Side-chain swaps in a minibinder against a nucleotidyltransferase domain

Our target is a bacterial polymerase beta nucleotidyltransferase domain-containing protein.

Target sequence: MMPDKELIEKILSVMDNYPEIHIVILFGSAARNRLRPDSDIDIAVAGSRMFSSDQKYDMLLSLSEVLARDVDIVDLQAVAGPILQQALCEGLIIKKTSPPILAELIKKMWYNQADMMPYTRRILKARCKRFIHG

Starting binder: MSIKEKLKKFLREELGFLNPEEFVEAIDYFTKYELRVMIKRFRASRENTDPSDEERLRFADLIIEAMEEVLKEKEEEEKQ

Folding the sequences together gives this model.
């Protein structure tokens, strides 16, 4: 299931202004090409280190303007657990200019899974099997 | 089919991962020490997993086997 090519191109055109961003992942409803008119677009980004609040806010404004929608930006270096897993497992990677950065983020997920596997089944399977709230 | 291919297939078909290749390739970035730690922790987690949870047990088995394969390859490289 592929998101709109024009959407991806618009996101990447903004990301060209932020060369320190090496990983861009589109996740949530946009990744499944199920955007509703009032839905936020979920975008995950990563560089070699965490972004400042100012950098994140600047990206947010630029993306929201170009996309004509509210955008939710997640810094993958600043998050863990369910959000990191959701972006990596269910997201569509639209930019990868540094494979080692992506590998380190996935390594964090493997560490968490190794510790939490008996207790994290719901997170890994929620999208794959069911959308029933329980 | 190689263990890495089995793991990719499981991640894609059973868990719905969009980028299973990246997850499997990331294993190659672990050091030998990290792999030994990870294998021990997955084995412990598997032991604590409900035996009726076949999907989670299968996931653990595939991950452990894949990490063991990569660890073996890295140990062979060191001997050369």
């Amino acid at each position: 299931m592929m998101p709109d090519k024009e959407l991806i191109e618009k996101i990447l055109s903004v990301m060209d202004n932020y060369p320190e961003i090496h990983i861009v992942i589109l996740f949530g409803s946009a990744a499944r090409n199920r955007l509703r008119p009032d839905s936020d677009i979920d975008i995950a980004v990563a560089g070699s280190r965490m972004f400042s609040s100012d950098q994140k806010y600047d990206m947010l404004l630029s993306l929201s303007e170009v996309l004509a929608r509210d955008v939710d930006i997640v810094d993958l270096q600043a998050v863990a657990g369910p959000i990191l897993q959701q972006a990596l497992c269910e997201g569509l990677i639209i930019k990868k200019t540094s494979p080692p950065i992506l590998a380190e983020l996935i390594k964090k997920m493997w560490y968490n899974q190794a510790d939490m596997m008996p207790y994290t089944r719901r997170i890994l399977k929620a999208r794959c099997k069911r959308f029933i709230h329980g | 089919m190689s263990i890495k291919e089995k793991l990719k297939k499981f991640l894609r078909e059973e868990l719905g991962f969009l980028n299973p290749e990246e997850f499997v390739e990331a294993i190659d970035y672990f050091t030998k020490y990290e792999l030994r730690v990870m294998i021990k922790r997955f084995r412990a987690s598997r032991e604590n997993t409900d035996p009726s949870d076949e999907e989670r047990l299968r996931f653990a088995d595939l991950i452990i086997e894949a990490m063991e394969e990569v660890l073996k390859e890295k140990e062979e490289e060191e001997k050369q």

Every structure and every change in binding we discuss is a computed prediction, not a measurement.

Design 1. According to the model, p.Phe42Trp leaves binding essentially unaffected. In the binder's third helix, the larger ring keeps the target's Gln113 and trades Ala114 for Trp110, apparently an even exchange. The starting binder remains our best so far, the incumbent.

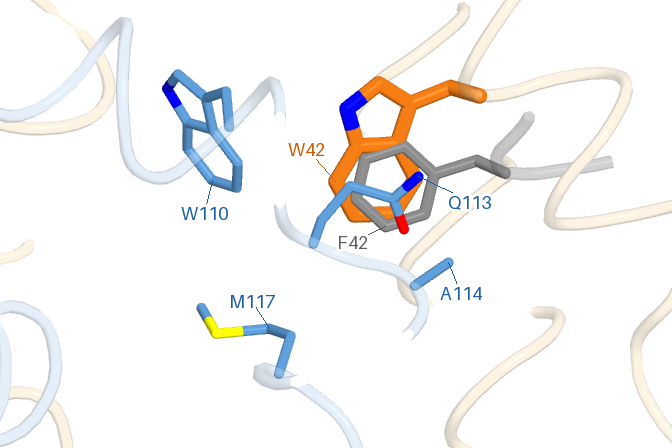
Here is p.Phe42Trp, old side chain gray and new orange, with target Trp110, Gln113, Ala114 and Met117 in blue. Only one of the repeated predictions is pictured each time, with dashes for its possible hydrogen bonds; the discussion ignores those that don't recur across predictions.

Design 2. Against the incumbent, p.Glu14Arg confers no real change in predicted binding. Neither side chain makes steady target contact from this spot in the first helix, which may be why reversing the charge matters little.

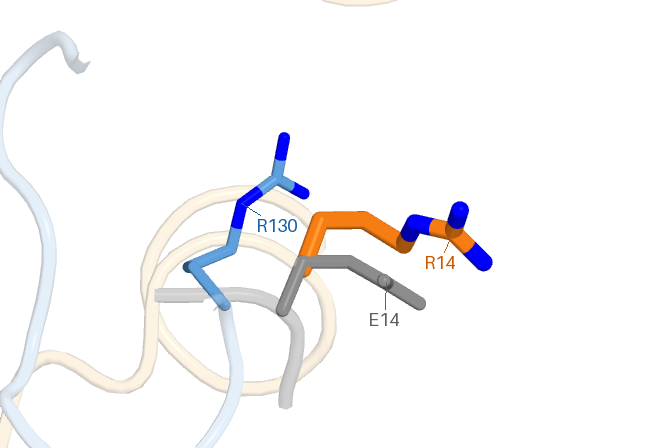
We see p.Glu14Arg with target Arg130.

Design 3. Next is p.Met38Glu, and the predicted verdict is destabilizing. Methionine, in the third helix, rests against the target's Trp110 and Tyr111; glutamate only grazes Tyr111. The binder's Arg41 also loses its salt bridge to target Asp115. A charge probably suits this aromatic patch poorly, and we drop it.

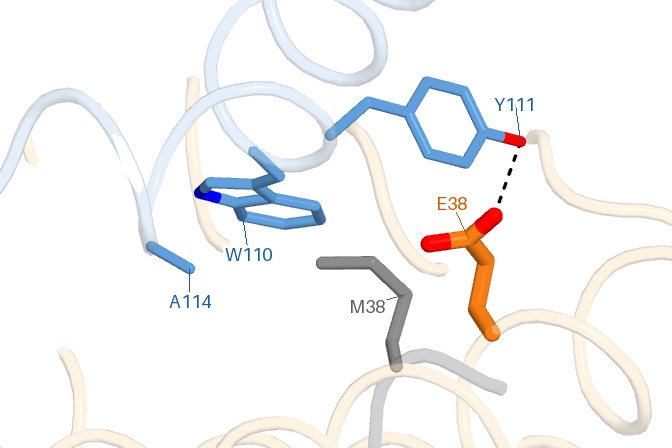
This is p.Met38Glu with target Trp110, Tyr111 and Ala114.

Design 4. In the model, p.Phe17Met leaves binding about the same. This binder loop position keeps the target's Cys89 and gives up Leu124, which the binder's Phe59 picks up. Another hydrophobic side chain seems adequate, but the incumbent stays.

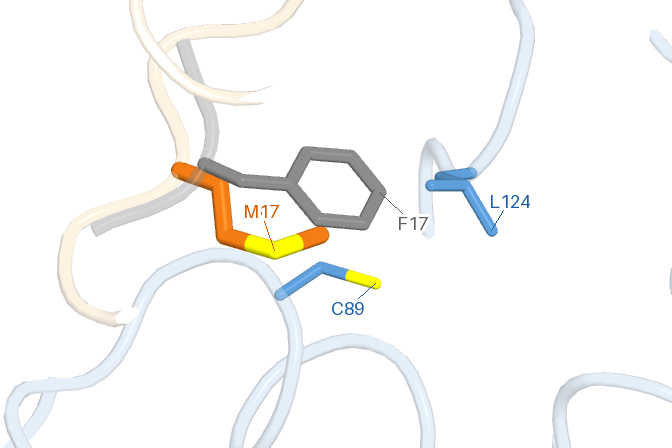
Here p.Phe17Met appears with target Cys89 and Leu124.

Design 5. Judged against the incumbent, p.Glu34Asp confers improved predicted binding. The shorter acid, in the third helix, keeps the salt bridge to the target's Lys107 and adds packing and a hydrogen bond to Tyr111. It plausibly places the carboxylate where it can serve both. This becomes the incumbent.

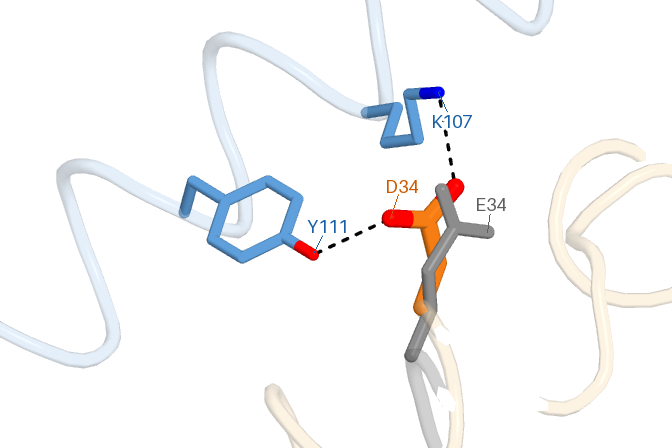
We see p.Glu34Asp with target Lys107 and Tyr111.

Design 6. For p.Asp34Trp + p.Arg56Phe, the predicted verdict is strongly destabilizing. Tryptophan still touches the target's Lys107 and Tyr111, but the salt bridge and hydrogen bond vanish. In the fourth helix, arginine hydrogen-bonds to the target backbone at Met117, Thr120 and Arg121; phenylalanine merely leans on Pro118. Lost polar contacts are the likely cost, though we cannot divide it between the swaps. Neither is kept.

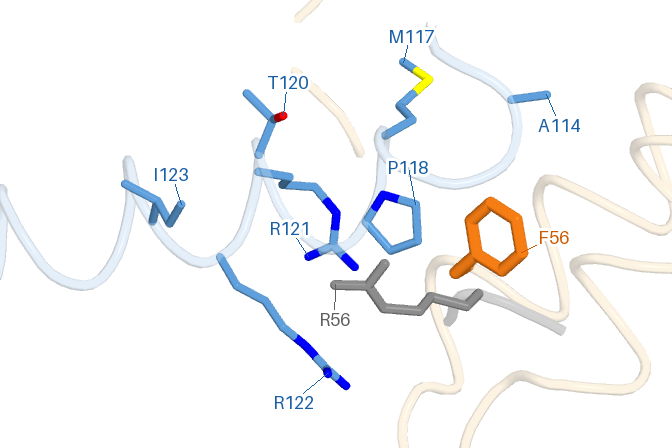
This is p.Arg56Phe with the target's Ala114, Met117, Pro118 and Thr120 through Ile123.

Design 7. According to the model, p.Met38Leu increases binding. In the incumbent, methionine packs only against the target's Tyr111; leucine reaches Trp110 too, as does the binder's Phe42. Recall the glutamate, and the inference is that this patch prefers a snug hydrophobic partner. We carry Leu38 forward alongside Asp34.

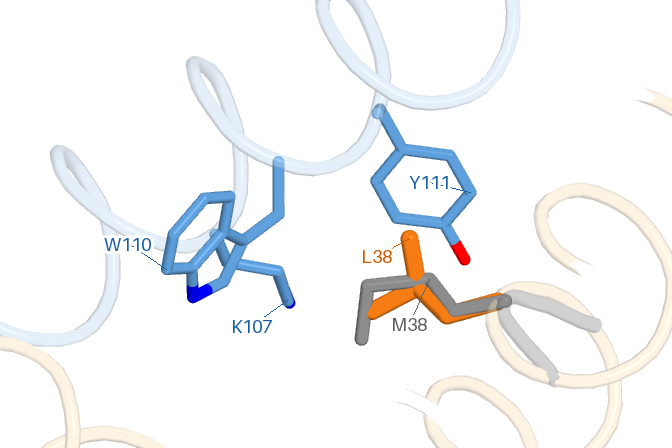
Here is p.Met38Leu with target Lys107, Trp110 and Tyr111.

Design 8. Relative to the incumbent, p.Asn48Glu confers no clear change in predicted binding. Asparagine, in the third helix, just brushes the target's Pro118; glutamate packs against it and hydrogen-bonds to Tyr119. The added contacts bring no evident benefit, so we keep asparagine.

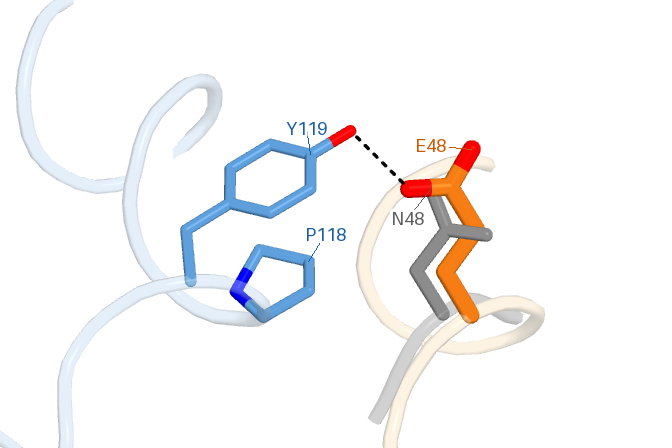
We see p.Asn48Glu with target Pro118 and Tyr119.

Design 9. Now take p.Leu18Val + p.Ile63Met, predicted to be stabilizing. Both positions keep their target partners: the loop valine retains the backbone hydrogen bond to Cys89 and packing on Glu90 and Gly91, while the fourth-helix methionine still meets Trp110. But the binder shifts, bringing its Phe10 onto target Met117 and its Glu14 into a salt bridge with target Arg127, while some other contacts go. The new seating may explain the gain, which we cannot assign to either swap. Both enter the incumbent.

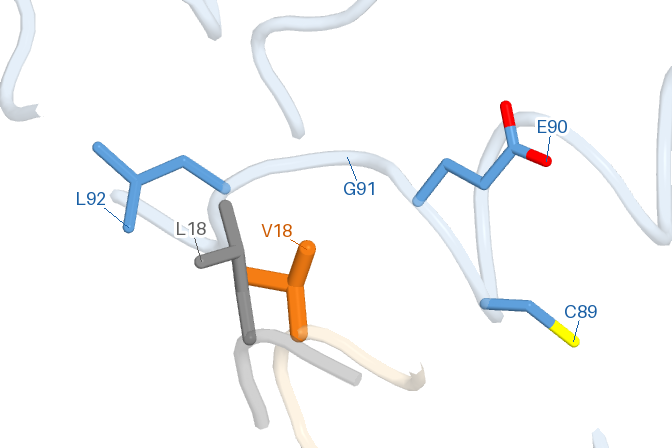
This is p.Leu18Val with target Cys89, Glu90, Gly91 and Leu92.

Design 10. The model has p.Phe30Trp leaving binding roughly unaffected. From the loop before the third helix, tryptophan keeps the target's Lys107 and Trp110, adds Ile106 and hydrogen-bonds to the Ala103 backbone. The new contacts of binder Phe10 and Glu14 disappear, perhaps offsetting this. Phenylalanine stays.

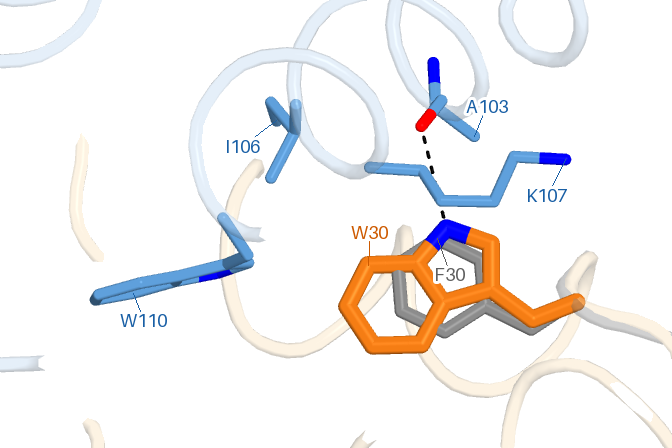
Here is p.Phe30Trp with target Ala103, Ile106, Lys107 and Trp110.

Design 11. Against the incumbent, p.Phe30Val confers diminished predicted binding. Valine hardly reaches the target's Lys107 and Trp110, the binder moves, and its Leu15 loses a backbone hydrogen bond to target Thr120. Since both aromatics serve, this position probably needs a broad ring. We discard the swap.

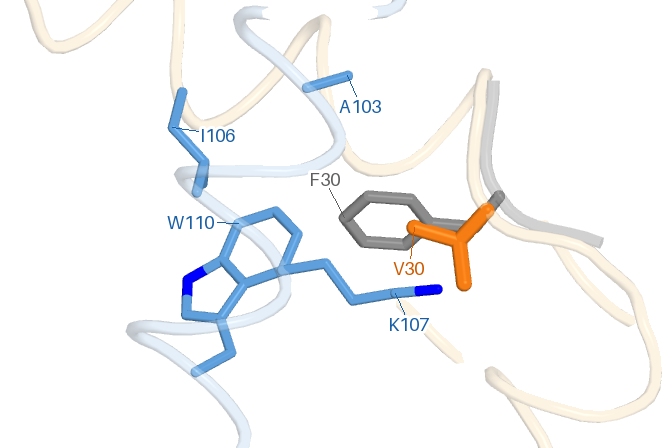
We see p.Phe30Val with target Ala103, Ile106, Lys107 and Trp110.

Design 12. With p.Asp34Asn, the predicted verdict is neutral. Asparagine loses the salt bridge to the target's Lys107 but still touches it and keeps the hydrogen bond to Tyr111. So the earlier gain may owe more to length and that bond than to charge. Aspartate stays.

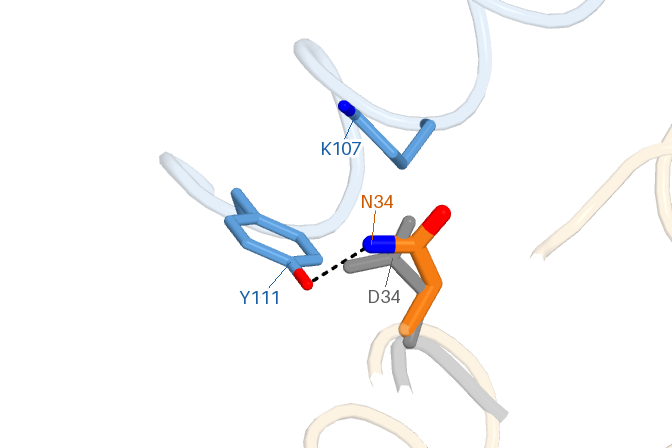
This is p.Asp34Asn with target Lys107 and Tyr111.

Design 13. According to the model, p.Glu55Lys leaves binding largely unaffected. Glutamate, in the fourth helix, packs on the target's Met117, hydrogen-bonds to Tyr119 and pairs with Arg127. Lysine only skims Met117 and Ile123. Those lost contacts look dispensable, though the incumbent holds.

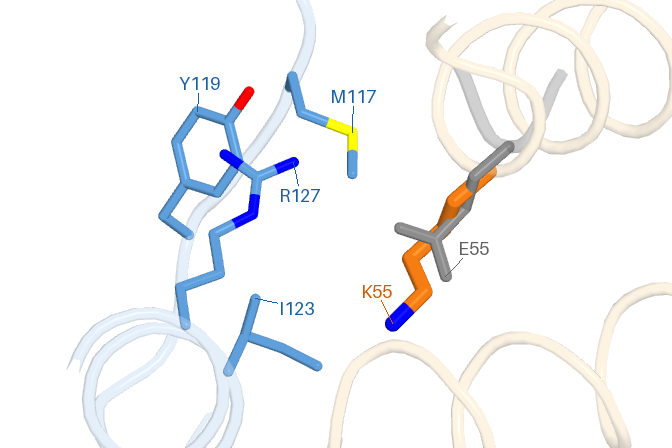
Here is p.Glu55Lys with target Met117, Tyr119, Ile123 and Arg127.

Design 14. Compared with the incumbent, p.Glu55Tyr confers no appreciable change in predicted binding. Tyrosine leaves glutamate's partners to pack against and hydrogen-bond with the target's Arg130. The position seems permissive, and we keep glutamate.

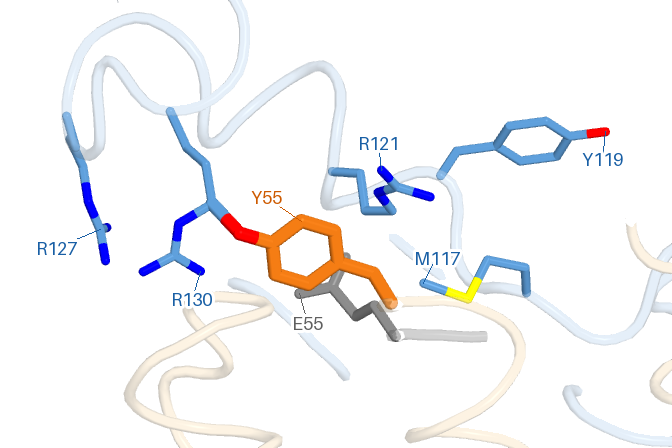
We see p.Glu55Tyr with target Met117, Tyr119, Arg121, Arg127 and Arg130.

Design 15. The swap is p.Gly16Lys, and the predicted verdict is neutral. This loop glycine lies lightly against the target's Cys89, Thr120, Arg122 and Ile123; lysine only brushes Cys89. There seems little to lose here, and nothing changes hands.

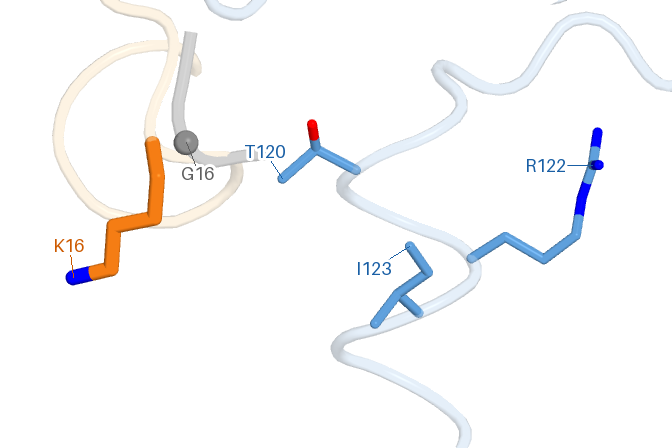
This is p.Gly16Lys with target Thr120, Arg122 and Ile123.

Design 16. In the model, p.Arg41Lys + p.Glu55Asp leaves binding about level. Lysine, in the third helix, keeps arginine's packing on the target's Tyr111 and Met116 but loses its hydrogen bonds to the backbone of Trp110, Tyr111 and Gln113. Aspartate scarcely reaches target Met117 and Arg127. The contacts do not explain why this costs so little. The incumbent stands.

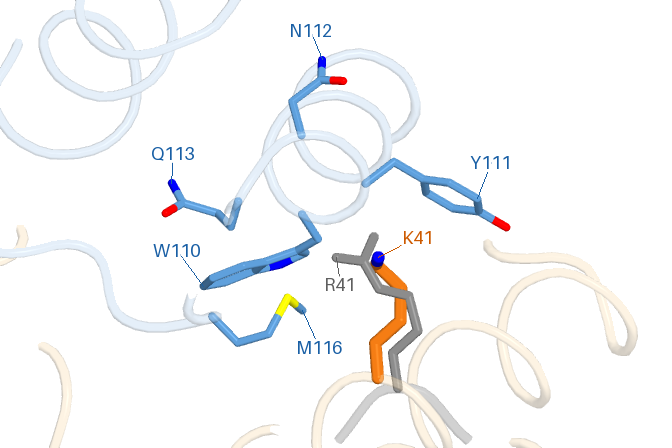
Here is p.Arg41Lys with target Trp110 through Gln113, and Met116.

Design 17. Judged against the incumbent, p.Phe17His + p.Glu55Tyr confers diminished predicted binding. Histidine keeps the target's Cys89 but loses Pro118 and Thr120, while tyrosine replaces glutamate's contacts with packing on Arg127. The tyrosine alone is neutral, so suspicion falls on the more polar ring at binder position 17, or on the combination. We keep neither.

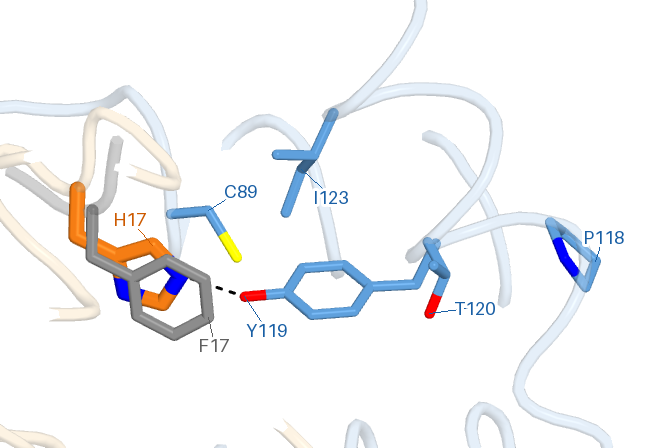
We see p.Phe17His with target Cys89, Pro118, Tyr119, Thr120 and Ile123.

Design 18. For p.Asn19Met + p.Arg41Trp, the predicted verdict is destabilizing. The loop methionine packs on the target's Leu92 and Ile93 but loses asparagine's hydrogen bond to the Gly91 backbone. Tryptophan trades arginine's contacts for packing on target Gln113 and Ala114, with a backbone hydrogen bond to the latter. The binder shifts, putting its Arg56 near target Arg121, where like charges may repel. Either swap could be responsible, and both are dropped.

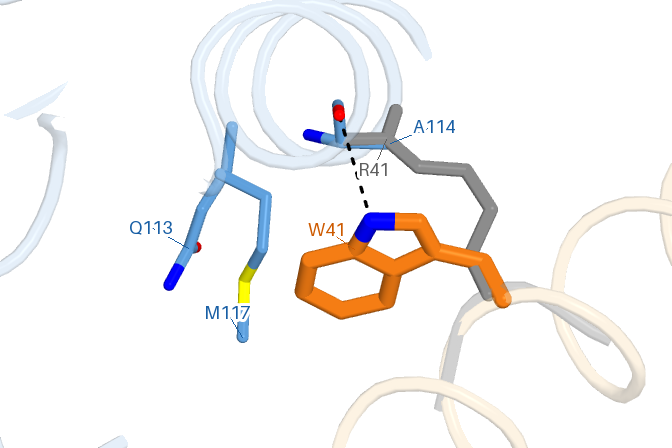
This is p.Arg41Trp with target Gln113, Ala114 and Met117, the old binder overlaid on the new pose.

Our best overall is therefore design 9, carrying p.Leu18Val + p.Glu34Asp + p.Met38Leu + p.Ile63Met. It is predicted to bind far better than the starting binder, and its interface is modelled with confidence.

Final binder: MSIKEKLKKFLREELGFVNPEEFVEAIDYFTKYDLRVLIKRFRASRENTDPSDEERLRFADLMIEAMEEVLKEKEEEEKQ

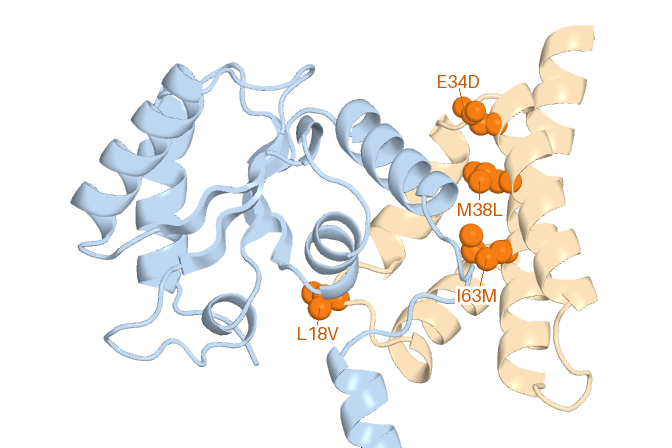
The whole final complex shows the target in pale blue, the binder in pale orange and the changed side chains as orange spheres.

So what does this target want? The predictions favor hydrophobic cover around its Trp110 and Tyr111: an aromatic at binder position 30 and leucine at 38, supported by Phe42, Phe59 and Met63. At binder position 34, they favor a short polar side chain, aspartate or asparagine, that hydrogen-bonds to target Tyr111.

Around the target's Cys89, they favor a hydrophobic residue at binder position 17, with binder Val18 and Asn19 hydrogen-bonding to the target backbone. Binder Phe23 and the salt bridges from Glu22 and Glu25 to target Lys96 also contribute contacts, though no swap tests them. Binder positions 16, 48 and 55 appear tolerant, and the salt bridges to target Arg127 seem optional.

The predictions argue against an acid at binder position 38 or a small side chain at 30. More tentatively, because the swaps come in pairs, they disfavor histidine at 17 and trading the polar side chains at 19, 34, 41 and 56 for bulky hydrophobic ones.